The site on this target poses a mixed chemical problem. Much of it is a greasy surface built from small alanines and a few larger hydrophobic side chains, and acidic residues sit around it. A binder must cover the greasy part closely, yet it must also put something suitable beside the negative charges. Here the binder is a minibinder of 92 residues, and the target is a DUF3231 family protein from Bacillus.

Target sequence: MLHYGEVFDIWSYLLAAQGAIASHQVFMNHTGDEDLKKFLESLIENDINSEIEELKTLLKVNGVALPPAPPERPVASIEDIPPGARINDAEIAAAVATGLAAGLVTCSQVMG

Starting binder sequence: MRSPVRLLLRLIKLLRRILREARDKGDPESSAFAILVIVAMYVLFLAVTWLRRKSGSKGLSVSAEEIEELEEALEEFFREDLPEFLEAFRRR

A model of the two together, with the target as the first chain:
């Protein structure tokens, strides 16, 4: 069974993972780079969602309430985003890389 | 579940291409944003170095071979792409 520290770590990671879906959906609205867009789609669909389901199951088996998830971000055209609010491909790629680096370290501690 | 190493290798490839495109464009705005890519690559390198230090620990999900692949890709970036960008940047 999980200890309180392990529960908090898993709960916090799940909260962050759900937030990452929303932020990456925003990134997908901003990018015109097809390779980056396909990467983000694959990351959400094949990796983040799978990880979320595993963590939800682990918390439920241990009788722990799930953290809240932010709402999904709707698809939007870049033309509807004011120029000063736009995020370019370099900013997106750097943010995603930094998040994956943090997730790599955290995931190996939690799941390992 | 898919290995995170393959995702990271794909992302490194994307980051390298984005940096090279910014180098070739040469405008100040593109160059400034390219620095974010360099910082992100350094953060990835630190994370991979941390994983190497923990590779002997029980329960790690990433193999030593996978860590070596990430390290080689990151070292190639710092050995090849970063100096080329810095040379072009200084020329401006």

All structures here are modelled, and the direction of every binding change is a computed prediction that no measurement has confirmed.

Two binder helices do most of the work. In helix 1, L7, L11 and L14 pack on the target's F39, L15 packs on A93, and I18 reaches D89 and A90. R17 forms a salt bridge with the target's D33 and D35, while E21 brings a like charge close to D33. In helix 2, F33 and L36 lie against E91, L44 and A47 cover A101, and W50 packs on V105 and Q109. Some numbers occur in both chains, so watch which protein is meant. This design is the first baseline.

## R2N

The R2N mutant is predicted to bind more weakly, by a plain margin, so the baseline stays. Position 2 is in the loop before helix 1, where R2 only grazes the target's N46 and D47. N2 packs on D47, but L7 loses its contact with F39. A likely reason is charge: asparagine is neutral, so the attraction arginine can offer acidic D47 is gone.

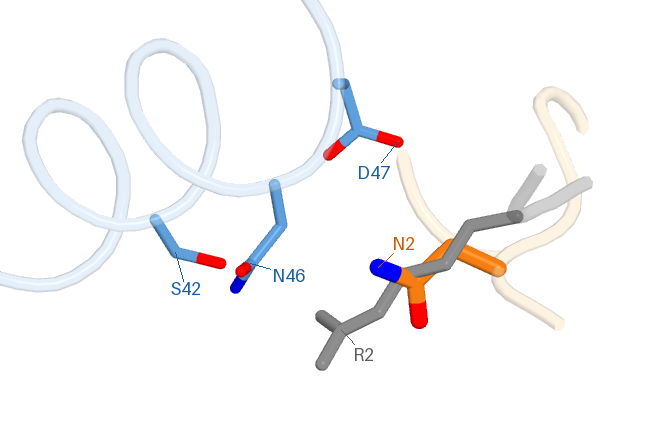
Close-up of R2N, with the old side chain in gray, the new one in orange and the target's S42, N46 and D47 in blue. Here and below, any dashes link polar atoms that lie close in one sampled model; some don't hold up in repeat predictions, and the text doesn't count them.

## R10K + L36I

This double change is computed to be strongly unfavorable, and the baseline is kept. R10 (helix 1) packs on the target's F39, and L36 (helix 2) packs on E91. The mutant has no reliable modelled pose, so its new contacts cannot be read. Both swaps are mild, one positive residue for another and one greasy residue for another. The old contacts do not explain so large a loss, nor say which change causes it.

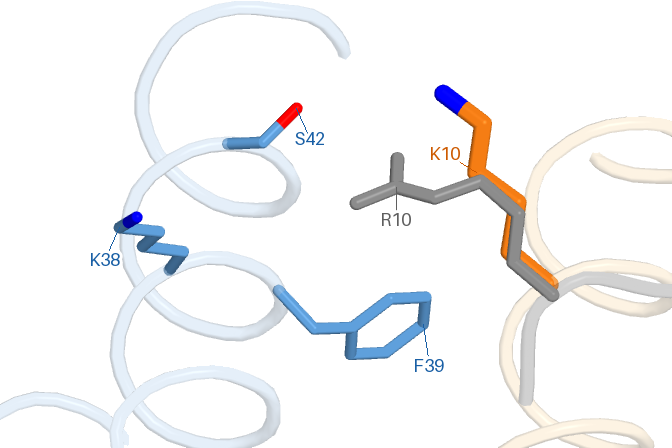
Close-up of R10K, with the target's K38, F39 and S42.

## L44F

With L44F, predicted binding is far weaker, and the baseline does not move. L44 sits in helix 2 and packs on the target's A97 and A101. No trustworthy arrangement emerges for F44. Size is the probable problem: phenylalanine is bulkier than leucine, and this stretch of the interface may have no room for it.

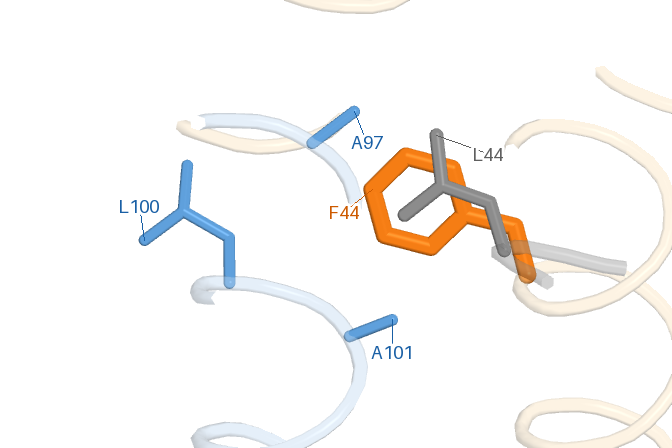
Close-up of L44F, with the target's A97, L100 and A101.

## L15G

The L15G mutant is predicted to bind much more weakly; the baseline remains in place. In helix 1, L15 packs on the target's A93. Glycine has no side chain to replace that greasy contact, which probably contributes to the loss. The modelled pose is too uncertain to show more.

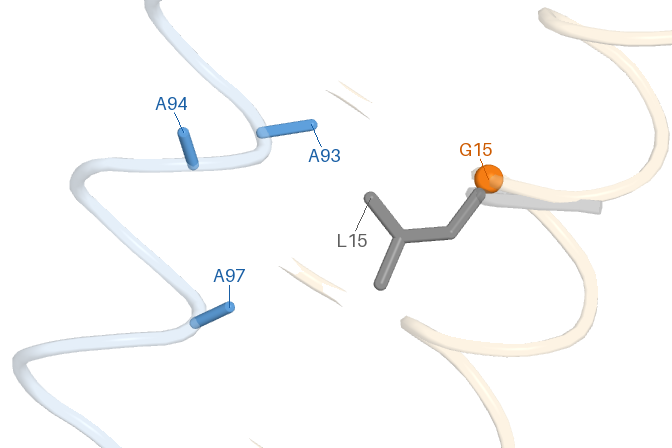
Close-up of L15G, with the target's A93, A94 and A97.

## R10H + R17Y + I18R

Together, these three helix 1 changes are computed to be highly unfavorable, so the baseline carries on unchanged. Before them, R10 packs on the target's F39, R17 bridges to D33 and D35, and I18 packs on D89 and A90. Afterwards the pose is unreliable. Tyrosine cannot supply the positive charge that R17 offers the two aspartates, a plausible part of the cost, but the three effects cannot be separated.

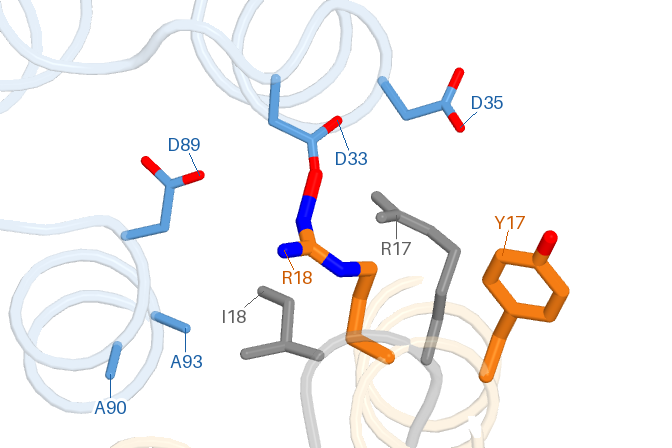
Close-up of R17Y and I18R, with the target's D33, D35, D89, A90 and A93.

## L36Q + K54R

This pair is predicted to bind more tightly, by a plain margin, and it becomes the new baseline. Both positions are in helix 2. L36 packs on the target's E91, whereas Q36 makes only light contact with E91 and A94. Neither K54 nor R54 touches the target steadily, and P4 loses L104. The contacts therefore shrink while the prediction improves. Perhaps a polar side chain suits the neighborhood of charged E91 better than a greasy one, though the pair was not split.

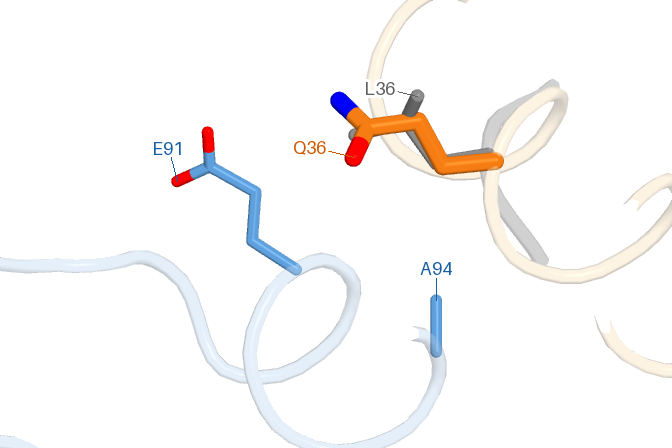
Close-up of L36Q, with the target's E91 and A94.

## L7Y + L14I + A47I

The triple mutant is computed to be about even with the baseline, which is retained. Y7, in helix 1, keeps F39 and L43 and adds the target's D47. I14, in the same helix, keeps D35 and F39 but gives up L36. I47, in helix 2, holds A101 and adds V105. P4 and Q36 also pick up contacts, with L104 and E91. These gains bring no predicted benefit, and the contacts do not say why; opposing effects could be hidden in the sum.

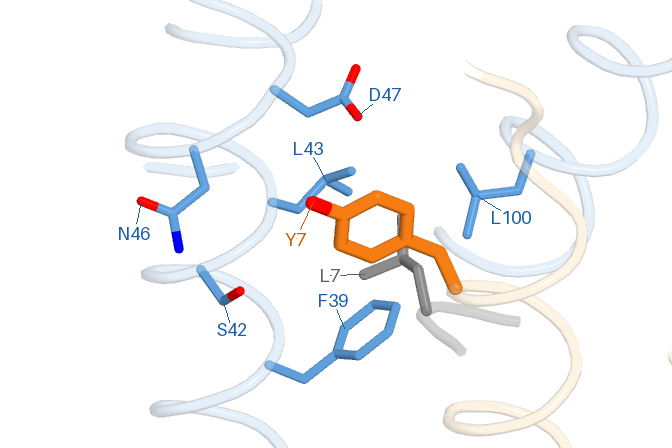
Close-up of L7Y, with the target's F39, S42, L43, N46, D47 and L100.

## F33L

F33L is predicted to bind more weakly, a plain loss, and the baseline stands. At this helix 2 position, F33 packs on the target's N88 and E91, and so does L33. The local contacts thus fail to explain the result. Elsewhere, P4 gains L104 while L7 loses F39, and that second shift may account for some of the loss.

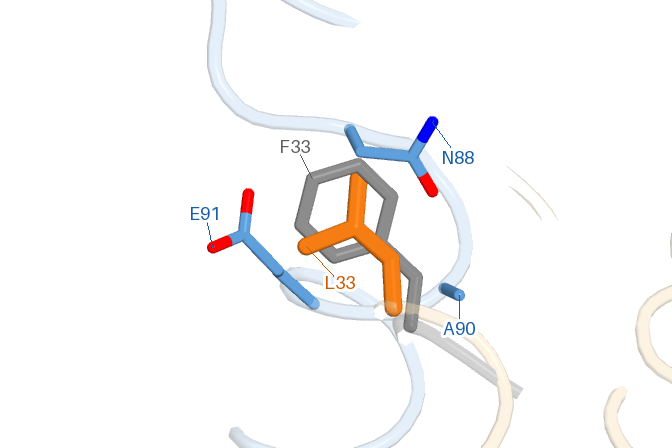
Close-up of F33L, with the target's N88, A90 and E91.

## I18E + F33D

The combination is computed to be strongly unfavorable; the baseline is not replaced. In helix 1, I18 packs on the target's A90. E18 still packs there and on D89, but its negative charge lies near D33 and D89. In helix 2, the binder's new D33 hydrogen-bonds to N88 and packs on A90, yet sits close to E91. L14 loses D35 and V37 loses A90, while P4 and V62 gain L104. Repulsion between like charges is the likeliest cost, without proof of which change pays it.

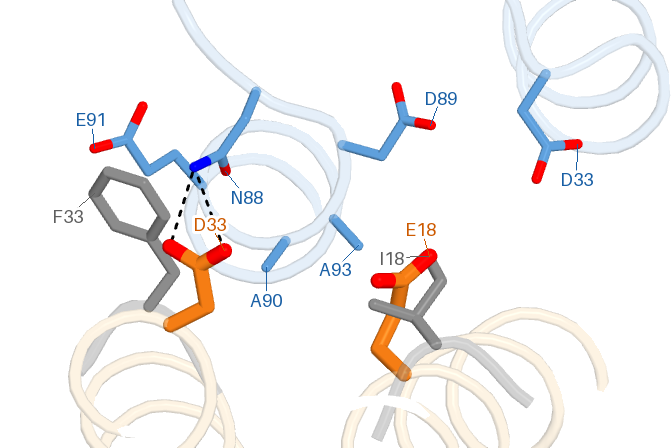
Close-up of I18E and F33D, with the target's D33, N88, D89, A90, E91 and A93.

## L11R + L14M + R17A

This helix 1 triple is predicted to bind far more weakly, leaving the baseline as it was. L11 packs on the target's F39, V96 and A97; L14 packs on D35, L36 and F39; R17 bridges to D33 and D35. No dependable pose is found for the mutant. Putting a charge at position 11, among greasy neighbors, is one probable fault, but losing R17's charge could matter as well.

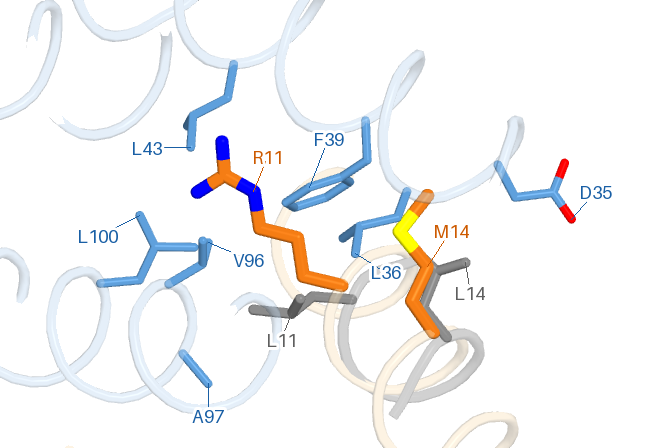
Close-up of L11R and L14M, laid onto the earlier design's pose, with the target's D35, L36, F39, L43, V96, A97 and L100.

## L7M + I18A

The double mutant is computed to be much less favorable, and the baseline holds. In helix 1, L7 packs on the target's F39 and L43, and I18 packs on A90. The new pose cannot be trusted. Alanine is much smaller than isoleucine and probably covers A90 less well, but L7M may share the blame.

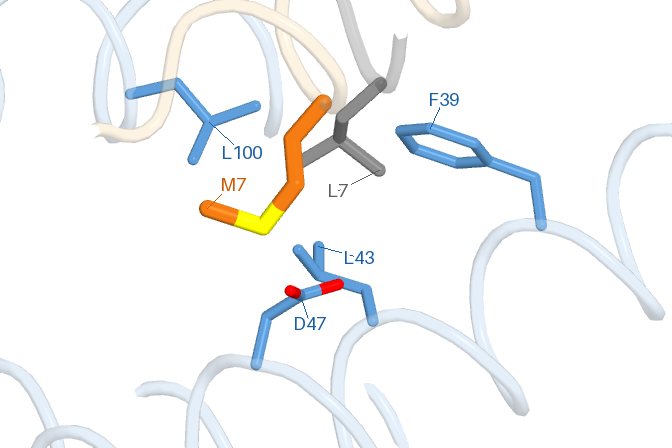
Close-up of L7M, with the target's F39, L43, D47 and L100.

## S3F + E21R + F33D

These three changes together are predicted to bind more tightly, a plain gain, and they form the new baseline. S3, in the first loop, has no steady contact; F3 packs on the target's L100, G103 and L104. In helix 1, E21 is a like charge near D33, and R21 makes a salt bridge with it. In helix 2, F33 packs on N88 and E91, while the binder's D33 hydrogen-bonds to N88 and packs on A90. M1, P4 and L11 gain Y13, D47 and A93, and V37 loses A90. Swapping repulsion for attraction at position 21 is a sensible partial reason, but no single change earns the credit.

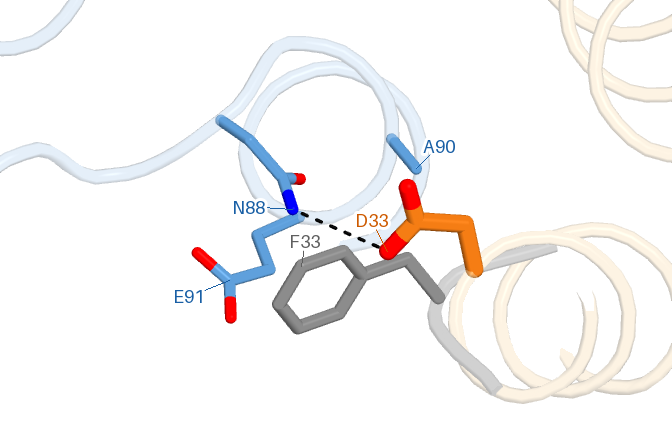
Close-up of F33D, with the target's N88, A90 and E91.

## A22K

A22K is computed to be roughly neutral, so the baseline is unchanged. A22, in helix 1, has no steady target contact, and K22 merely brushes the target's A90. V37 regains A90, L11 gives up A93, and the binder's D33 comes near E91 again. With so little contact at position 22, a small effect is unsurprising.

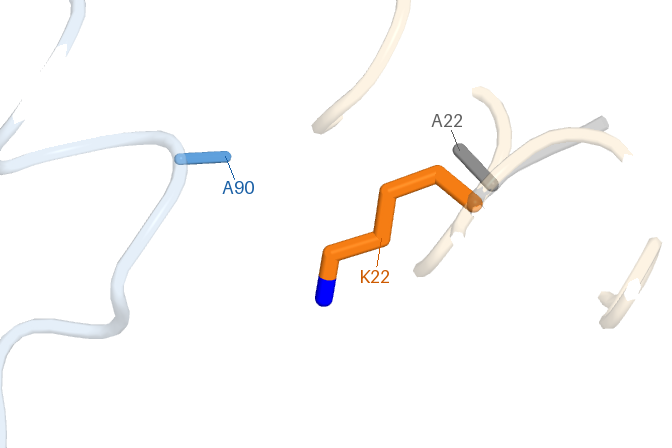
Close-up of A22K, with the target's A90.

## D33L + W50L

This helix 2 pair is predicted to bind far more weakly, and the baseline stays put. The binder's D33 hydrogen-bonds to the target's N88 and packs on A90; L33 packs on N88 and E91 instead. W50 packs on V105, which the smaller L50 hardly reaches. Losing the hydrogen bond probably hurts, but so might losing tryptophan's bulk, and the pair leaves the shares unknown.

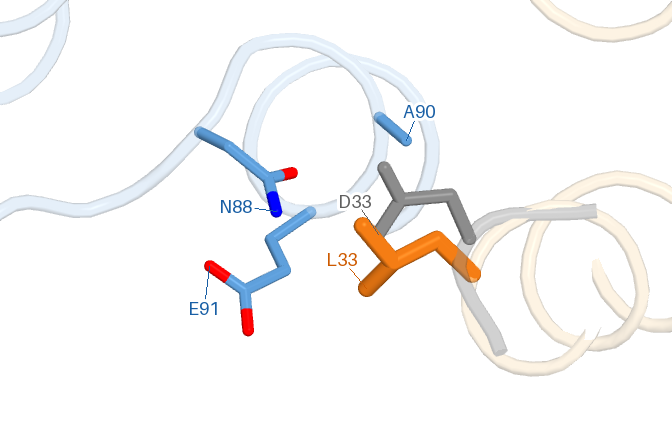
Close-up of D33L, with the target's N88, A90 and E91.

## L11W

The L11W mutant is computed to be very unfavorable, and the baseline persists. L11, in helix 1, packs on the target's F39, A93, V96 and A97. W11 yields no reliable pose. Tryptophan is greasy too, so its larger size is the more likely trouble where leucine already touches four residues.

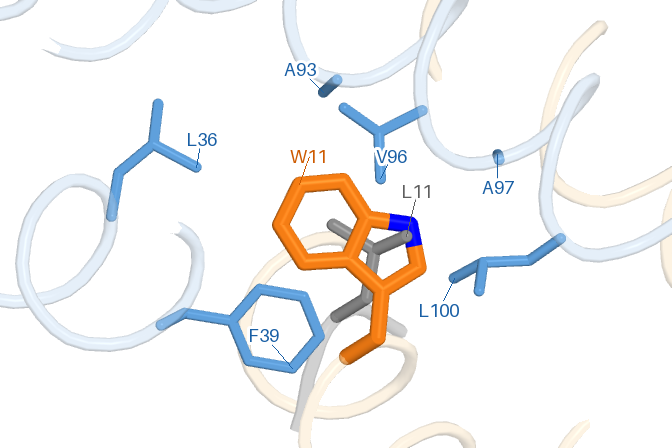
Close-up of L11W, with the target's L36, F39, A93, V96, A97 and L100.

## L7H

L7H is predicted to bind more tightly, by a plain margin, and it takes over as the baseline. L7, in helix 1, packs on the target's F39, S42 and L43. H7 keeps all three and adds hydrogen bonds to S42, both to its side chain and to its backbone. P4 also gains L43. Because this change is tested alone, the improvement belongs to it, and the added polar contact is the likely reason.

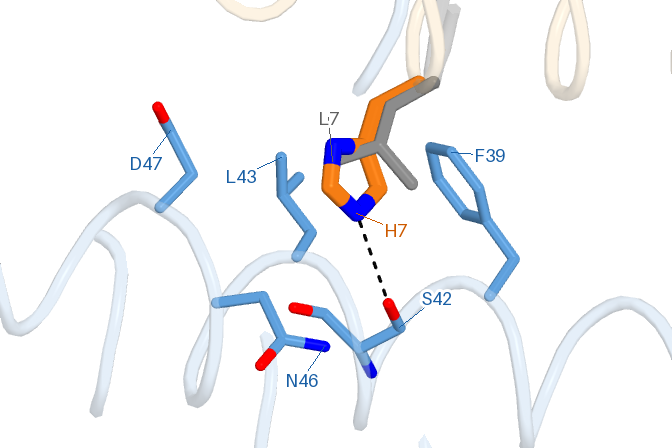
Close-up of L7H, with the target's F39, S42, L43, N46 and D47.

## What this target wants from a binder

The L7H mutant is the overall best, and is predicted to bind far more tightly than the starting design.

Final binder sequence: MRFPVRHLLRLIKLLRRILRRARDKGDPESSADAIQVIVAMYVLFLAVTWLRRRSGSKGLSVSAEEIEELEEALEEFFREDLPEFLEAFRRR

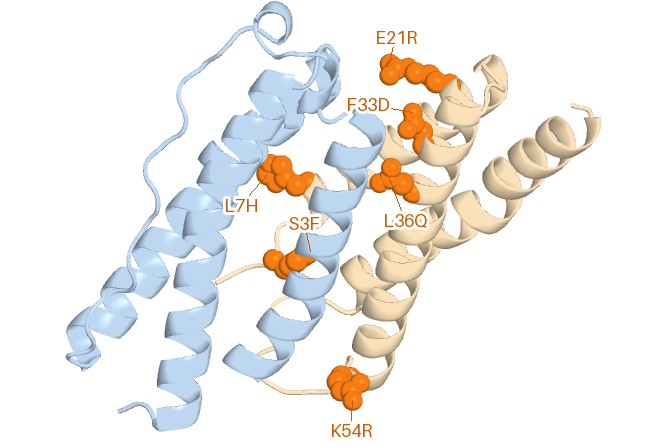
The whole final complex, with the target in pale blue, the binder in pale orange and the side chains that differ from the start as orange spheres.

The predictions favor a greasy core of fitted size. Positions 11, 15 and 44 want leucine: tryptophan at 11, glycine at 15 and phenylalanine at 44 each fail alone. Position 14 also packs well with leucine; isoleucine appears only in a neutral triple. W50 is worth keeping, though its one replacement came with another change.

Position 7 wants a side chain that packs on F39 and L43 and can also bond with S42, as histidine does. Near the target's D33 and D35, positive charge looks best: R17 and R21 both form salt bridges in the final model, though neither was isolated. At 33 and 36, aspartate and glutamine appear in improved designs, while leucine at 33 loses alone. Phenylalanine at 3 adds greasy contact, again only as part of a group.

Avoid oversized side chains in the core, and be wary of burying charge there or adding negative charge at position 18. Arginine, glutamate and alanine at 18 all appear in losing combinations, so isoleucine is the cautious choice. The same caution favors keeping R10, whose replacements were never tested alone.